Nanobody variants against ribonuclease Z

A leucine on a helix of the target lies among lysines and acidic residues, offering a nonpolar foothold on a highly charged surface. The target is ribonuclease Z from Flavobacteriia, possibly a single domain of it, and the binder is a nanobody of 119 residues. All structures and binding effects here are computed rather than measured, and they may be mistaken.

Target sequence: MKIDQNSKYTLLYADEENIKVFLEKLNNELDNLEKENIIVTFSDNFKRKKEDFLLFLDIAAHKKELGTSFVLVYKDIDADDYPEDFNIVPTLTEAEDILDMEAMERELGF

Starting nanobody: QWQLVESGGGLVQAGGSLRLSCTASGFSVSSHFMGWYRQTAGNEREWVAFISKAGFTAYADSVKGRFTISRDNAKNTVYLQMNSLKPEDTAVYYCATYIFISTGLYEYWGQGTPVTVSS

The two are predicted to dock like this:
């Protein structure tokens, strides 16, 4: 797991053998990232099964409760496989747009 | 201390139905996501169904429209209703969860309940 921080968010790059190894490392970092917006990206050779991203749903819900954003970036996704309020988008630009939109919504009270 | 116990497996004719149960002890099924998996001899466990903490459900393509996962919080039990069963559904069925705590990610699995679907 590679970590790159800027003023708006923490970028996590998942390059582990599988999703469970990545999730264990992410979970160990969650306390340090409590107030951070998080974007997760994946290496081109990252092996995933259809069900793997369902394991992020509880983390994403927790980050939302904390008033932060959590977004996955993955190119080949069937949106019907996930809740409508789960942020998964094909590009980093779209992930950054989600963060900006959610930050504005928090400021306006929506 | 945390345990999952599956039950309800058995022998059934193709086209028939079974309801599997997964009863938890040591934790609440409403506080964690729960999944059903199945395994045939010589193969890796295959994901079947998922229910999130908030109640979102998802299914493997091979079982969509035939299987339904549900939860009864009062009985601390997750169910898998299996309808229109096919011989290829023959497997040992497991329920499972992953628990995130400050010391790591922990996997909890039941011992499995065998299901045989005869043609």
């Amino acid at each position: 797991m590679k970590i790159d921080q800027n003023s708006k968010y923490t970028l996590l790059y998942a390059d582990e053998e599988n999703i469970k190894v990545f999730l264990e490392k992410l979970n160990n970092e969650l306390d340090n990232l409590e107030k951070e917006n998080i974007i997760v990206t994946f290496s081109d050779n990252f092996k995933r099964k259809k069900e793997d991203f369902l394991l992020f749903l509880d983390i994403a819900a927790h980050k939302k409760e904390l008033g932060t954003s959590f977004v996955l970036v993955y190119k080949d996704i069937d949106a019907d496989d996930y809740p409508e309020d789960f942020n998964i988008v094909p590009t980093l630009t779209e992930a950054e747009d989600i963060l900006d939109m959610e930050a504005m919504e928090r400021e306006l009270g929506f | 201390q945390w345990q999952l116990v599956e039950s309800g497996g058995g022998l059934v004719q193709a086209g028939g139905s079974l309801r599997l149960s997964c009863t938890a002890s040591g934790f609440s099924v409403s506080s964690h996501f729960m999944g059903w998996y199945r395994q045939t001899a010589g193969n890796e466990r295959e994901w079947v169904a998922f229910i999130s903490k908030a109640g979102f459900t998802a299914y493997a393509d091979s079982v969509k429209g035939r299987f339904t996962i549900s939860r009864d919080n009062a009985k601390n039990t997750v169910y898998l209703q299996m309808n229109s069963l096919k011989p290829e559904d023959t497997a040992v069925y497991y329920c499972a969860t992953y628990i995130f705590i400050s010391t790591g990610l922990y996997e909890y699995w039941g011992q499995g309940t065998p299901v045989t679907v005869s043609s």

Numbering is sequential along each chain, not by an antibody scheme. The leucine is target Leu54, covered at the start by nanobody Trp47, Phe50 and Ala58. Its neighbour Leu55 meets Phe33 of the nanobody's CDR1 loop and Tyr98 of CDR3. Nanobody Asp61, Lys64 and Glu107 form salt bridges with target Lys50, Asp81 and Lys20, respectively. Each candidate is built from, and compared with, the best design so far, called the incumbent.

The first candidate changes His32 to Gly in CDR1, and predicted binding is essentially unchanged. Neither residue holds a lasting contact with the target, which may be why the side chain matters so little. The starting design remains the incumbent.

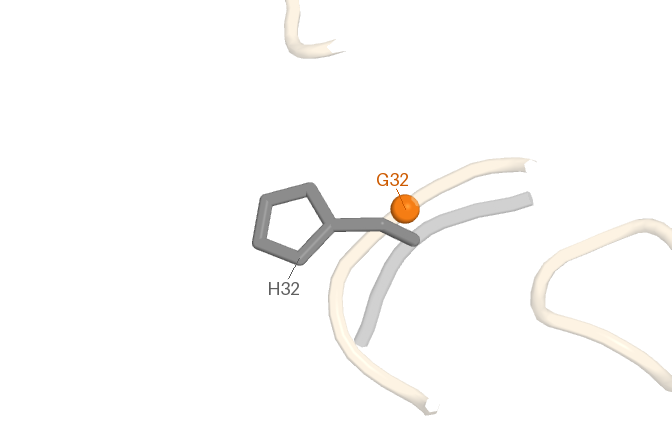
His32 to Gly, with the old side chain gray and the new residue orange; target residues, blue in close-ups, are too distant to appear here. Only one of the repeated predictions is pictured each time, with dashes for its possible hydrogen bonds; the text counts only contacts that most of the models share.

Changing Phe100 to Thr in CDR3 brings a large predicted loss. The phenyl ring rests against Leu23 and Asn27 on a target helix, whereas the threonine variant cannot be placed reliably on the target. A short, polar side chain probably cannot cover the same surface.

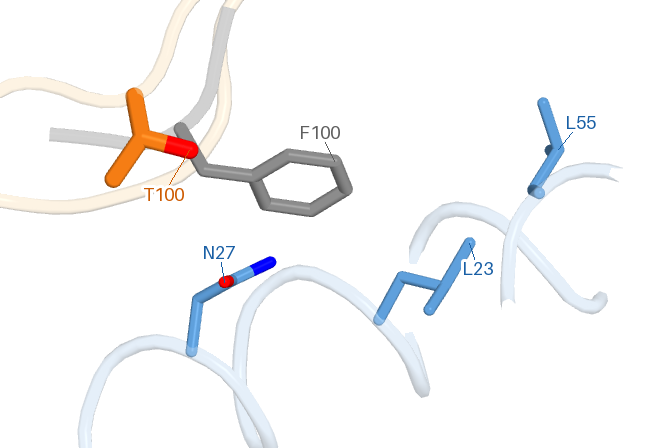
Phe100 to Thr, with target Leu23, Asn27 and Leu55.

With Ser52 to Met in CDR2, predicted binding is sharply reduced. Serine only grazes target Leu57, and methionine leaves the binding geometry uncertain. There may be too little room for a long side chain, although the contacts do not establish this.

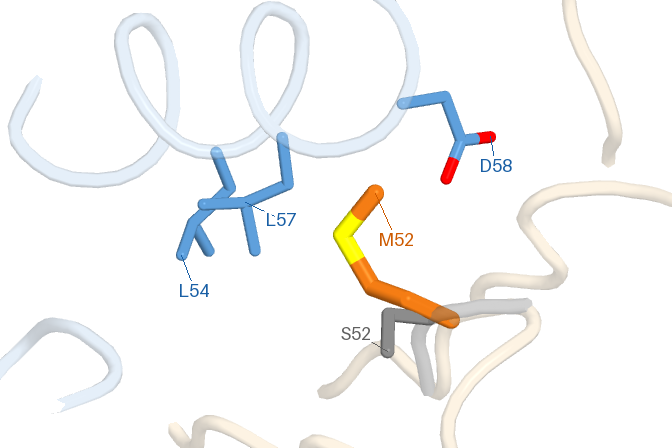
Ser52 to Met, overlaid on the earlier design's pose beside target Leu54, Leu57 and Asp58.

Phe33 to Asn in CDR1 improves predicted binding. The ring's packing against target Leu55 gives way to a hydrogen bond with target Asp58, which also gains a salt bridge from nanobody Lys53. Elsewhere, nanobody Trp47 and Tyr59 pick up target Lys50, while some packing on target Leu54 and Leu57 is lost. A smaller residue plausibly lets the nanobody engage Asp58 better. This candidate becomes the incumbent.

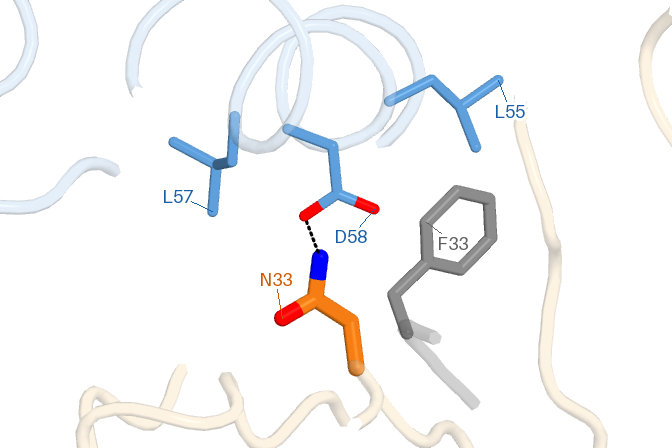
Phe33 to Asn, with target Leu55, Leu57 and Asp58.

For Phe56 to Gln in CDR2, the predicted effect is strongly negative. Phenylalanine lies across target Asp81, Tyr82 and Pro83; with glutamine, no dependable arrangement of the complex emerges. Aromatic rings pack well on proline, and this incumbent seems to rely on that packing.

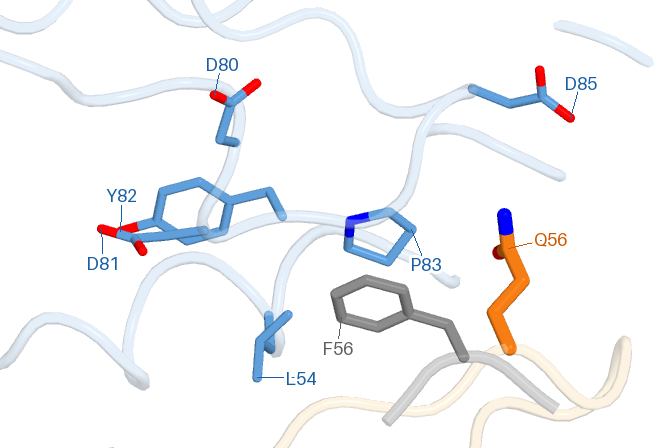
Phe56 to Gln, with target Asp81, Tyr82, Pro83 and Asp85.

The candidate carrying Leu105 to Lys in CDR3 underperforms badly in silico. In the incumbent, the leucine leans on target Lys20. Its replacement finds no stable partner, and nanobody Trp47 loses contact with target Lys50. The likely cost is lost nonpolar packing, perhaps compounded by repulsion from Lys20.

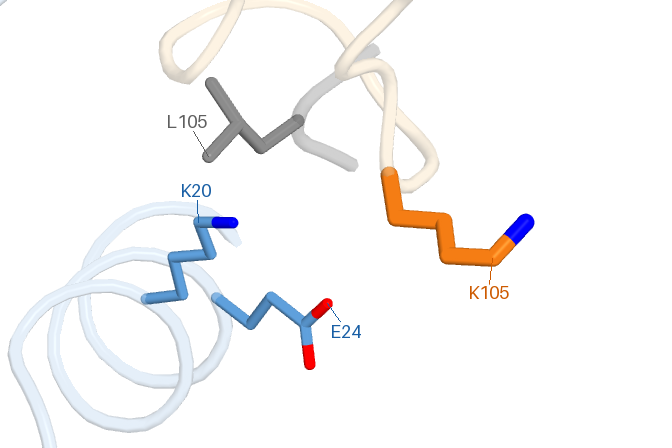
Leu105 to Lys, with target Lys20 and Glu24.

Phe56 to Ile gives a large predicted loss. The ring that covers target Asp81 through Pro83 is removed, and the nanobody's placement becomes doubtful. Isoleucine is also nonpolar, so in this background shape appears to matter as well as hydrophobicity.

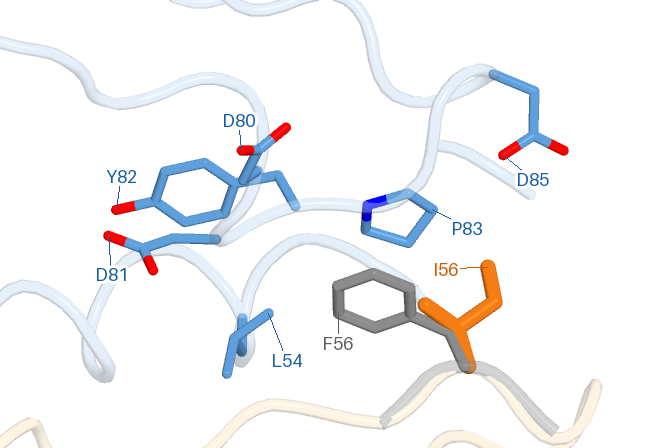
Phe56 to Ile, overlaid on the earlier design's pose beside target Asp81, Tyr82 and Pro83.

Pairing Phe56 to Gln with Gly104 to Asp in CDR3 greatly reduces predicted binding. The glycine only brushes target Asn27, and the variant has no trustworthy bound model. Gln56 alone is already costly in this background, so we learn only that Asp104 does not rescue it.

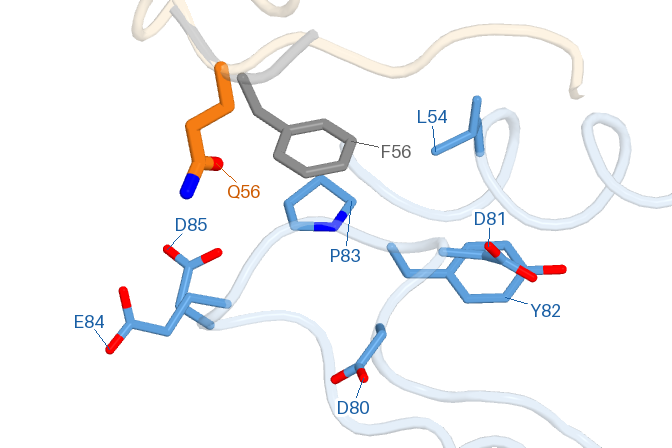
Phe56 to Gln, with target Leu54 and the stretch from Asp80 to Asp85.

Next come Lys53 to Tyr, Ser102 to Gly and Leu105 to Lys together, and the predicted effect is heavily negative. In CDR2, the salt bridge to target Asp58 is exchanged for a faint contact with target Ala61. In CDR3, position 102 stays marginal, position 105 lets go of target Lys20, and Phe100 leaves target Leu23 while reaching Leu30, Asp58 and His62. Lys105 could explain the loss by itself, so the other substitutions cannot be judged separately.

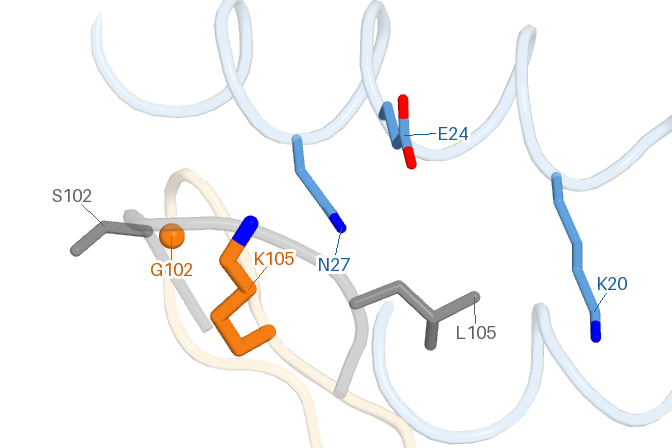
Leu105 to Lys and Ser102 to Gly, with target Lys20, Glu24 and Asn27.

A candidate combining Phe56 to Leu and Phe100 to Thr underperforms by a wide margin in silico. It gives up one ring on target Asp81 through Pro83 and another on target Leu23, Asn27 and Ile59, and its docking is unresolved. The result agrees with the earlier cost of Thr100 but does not isolate Leu56.

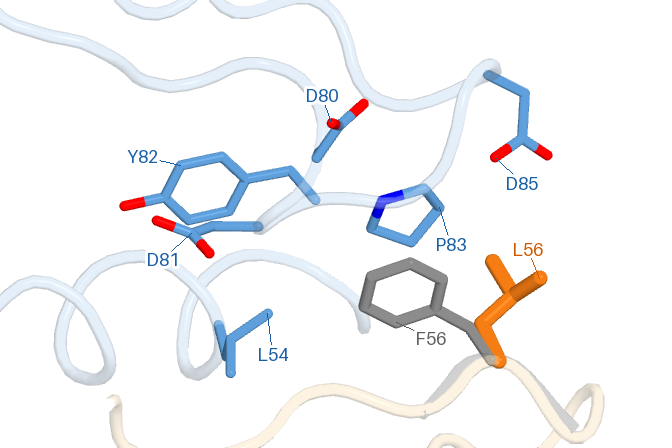
Phe56 to Leu, overlaid on the earlier design's pose beside target Asp81, Tyr82 and Pro83.

Phe50 to Leu, Phe100 to Met and Leu105 to Lys jointly produce a steep predicted loss. In the incumbent, Phe50 of CDR2 sits on target Leu54 and Leu57, so packing residues change in both CDR2 and CDR3. The new contacts cannot be read with confidence, and the presence of Lys105 again obscures what the others do.

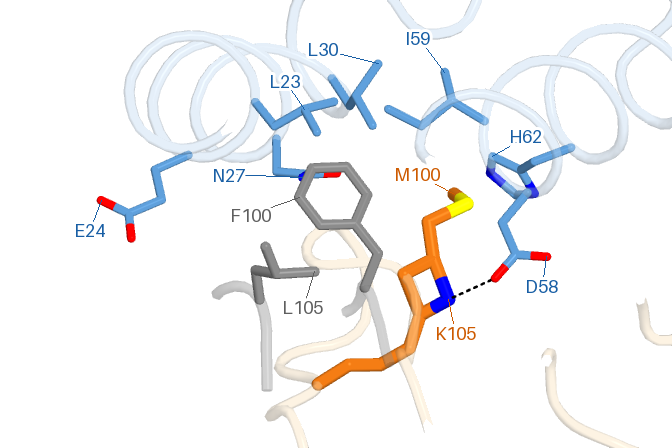
Phe100 to Met and Leu105 to Lys, with target Leu23, Glu24, Asn27 and Ile59.

When Phe50 to Leu accompanies Phe56 to His, predicted binding is much reduced. Both phenyl rings of CDR2 are replaced, and the model settles on no clear binding mode. Leucine may cover the target's leucines less fully, and the smaller, more polar histidine may suit target Pro83 less well; either or both could be responsible.

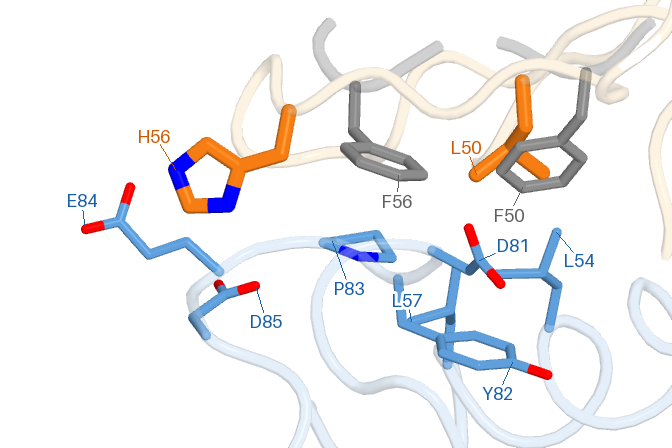
Phe50 to Leu and Phe56 to His, with target Leu54, Leu57, Tyr82 and Pro83.

Ala58 to Lys in CDR2 has a strongly negative predicted effect. The incumbent's alanine lightly touches target Leu54 and Asp81. Lysine could in principle pair with that aspartate, yet no convincing complex results, which suggests a shortage of space.

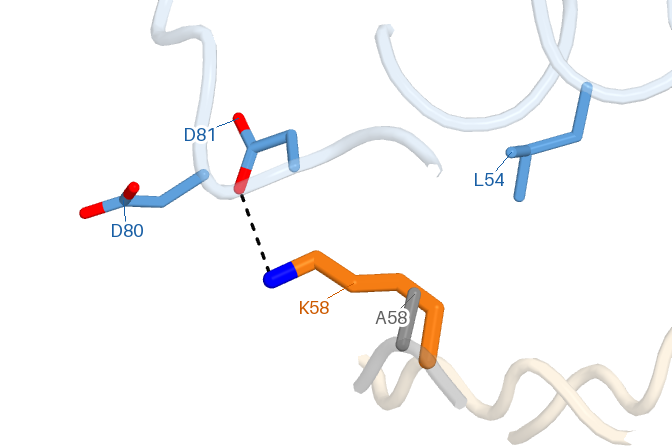
Ala58 to Lys, with target Leu54, Asp80 and Asp81.

At the same position, Ala58 to Phe causes a large predicted loss. A ring in place of the methyl group near target Leu54 also leaves the nanobody without a well-defined position. Since charged and nonpolar replacements fare alike, size is the probable cause. The incumbent still differs from the start only by Asn33.

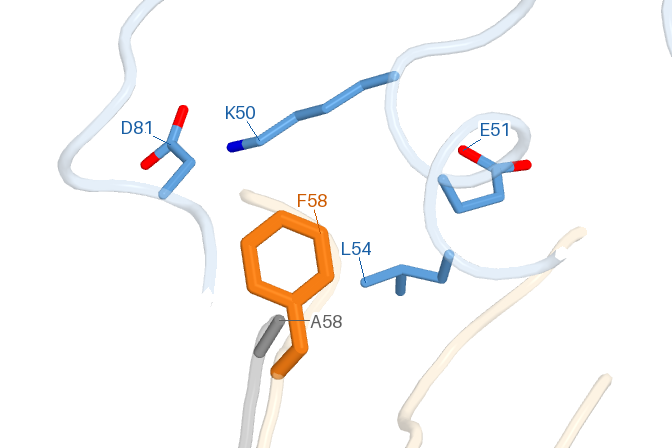
Ala58 to Phe, with target Lys50, Glu51, Leu54 and Asp81.

The candidate with Asn33 to Leu and Phe56 to Gln outperforms the incumbent in silico. The nanobody shifts on the target. Leu33 packs against target Leu55 and uses its backbone to hydrogen-bond with target Asp58, while Gln56 keeps contact with target Pro83 and adds a hydrogen bond to Asp85. Nanobody Trp47, Phe50 and Ser52 gain packing on target Leu54, Leu55 and Leu57, respectively, although some contacts go, including the salt bridge from nanobody Lys53.

This candidate differs from the earlier one with Gln56 alone only at position 33, so Leu33 is what makes the glutamine workable, perhaps by way of the shift. Whether glutamine is better than phenylalanine alongside Leu33 is untested. Both substitutions are carried forward.

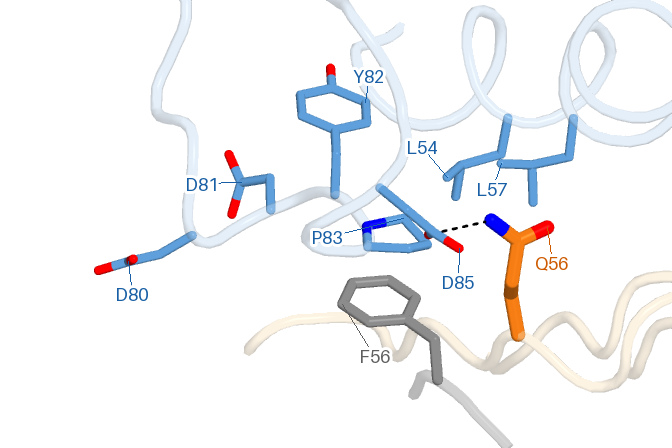
Phe56 to Gln, with target Leu57, Asp81, Pro83 and Asp85.

Combining His32 to Gly in CDR1 with Gly104 to Asp and Tyr106 to Phe in CDR3 yields a predicted gain. Position 32 only skims target Asp58 before and after, position 106 has no persistent contact, and Asp104 lies near the like-charged target Glu24, so these contacts do not explain the result. The benefit may be indirect: nanobody Ser102 takes over from Ile101 in a backbone hydrogen bond with target Asn27, and nanobody Thr103 and Lys53 settle against target Asn28 and Asp58, respectively. No single substitution can be credited, and all three are kept.

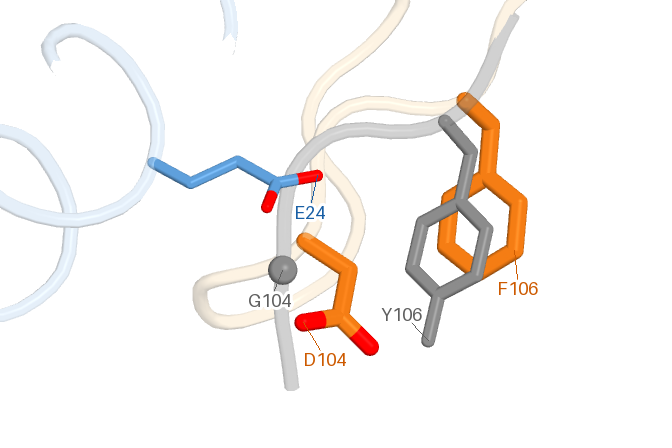
Gly104 to Asp and Tyr106 to Phe, with target Glu24.

This candidate is the best of the series. Relative to the start it carries His32 to Gly, Phe33 to Leu, Phe56 to Gln, Gly104 to Asp and Tyr106 to Phe. Its predicted binding is greatly improved over the start, and its interface is modelled with confidence.

Final nanobody: QWQLVESGGGLVQAGGSLRLSCTASGFSVSSGLMGWYRQTAGNEREWVAFISKAGQTAYADSVKGRFTISRDNAKNTVYLQMNSLKPEDTAVYYCATYIFISTDLFEYWGQGTPVTVSS

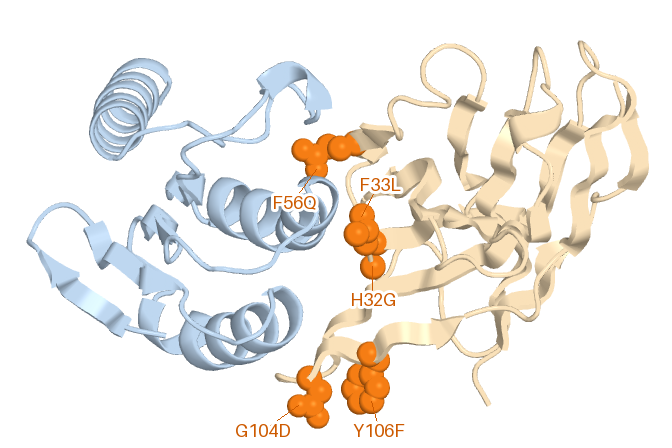
The whole final complex, with the target pale blue, the nanobody pale orange and the side chains that differ from the start as orange spheres.

Against this target, the predictions favor nonpolar cover for target Leu54 and Leu55, supplied by nanobody Leu33, Trp47, Phe50, Ala58 and Tyr98. At position 33 they prefer a residue smaller than phenylalanine that permits a hydrogen bond to target Asp58. Position 56 should reach target Pro83, and its side chain depends on position 33: phenylalanine fares best alongside Asn33, while glutamine serves alongside Leu33. In CDR3, the favored designs keep an aromatic Phe100 on target Leu23, Asn27 and Ile59, and a nonpolar Leu105 by target Lys20 and Glu24. Around this core, the best design pairs nanobody Glu44, Asp61, Lys64 and Glu107 with target Lys49, Lys50, Asp81 and Lys20, respectively, though these pairs are never varied.

The predictions disfavor bulky side chains at nanobody positions 52 and 58, a small polar residue at 100, lysine at 105, and removing the ring at 56 while asparagine occupies position 33.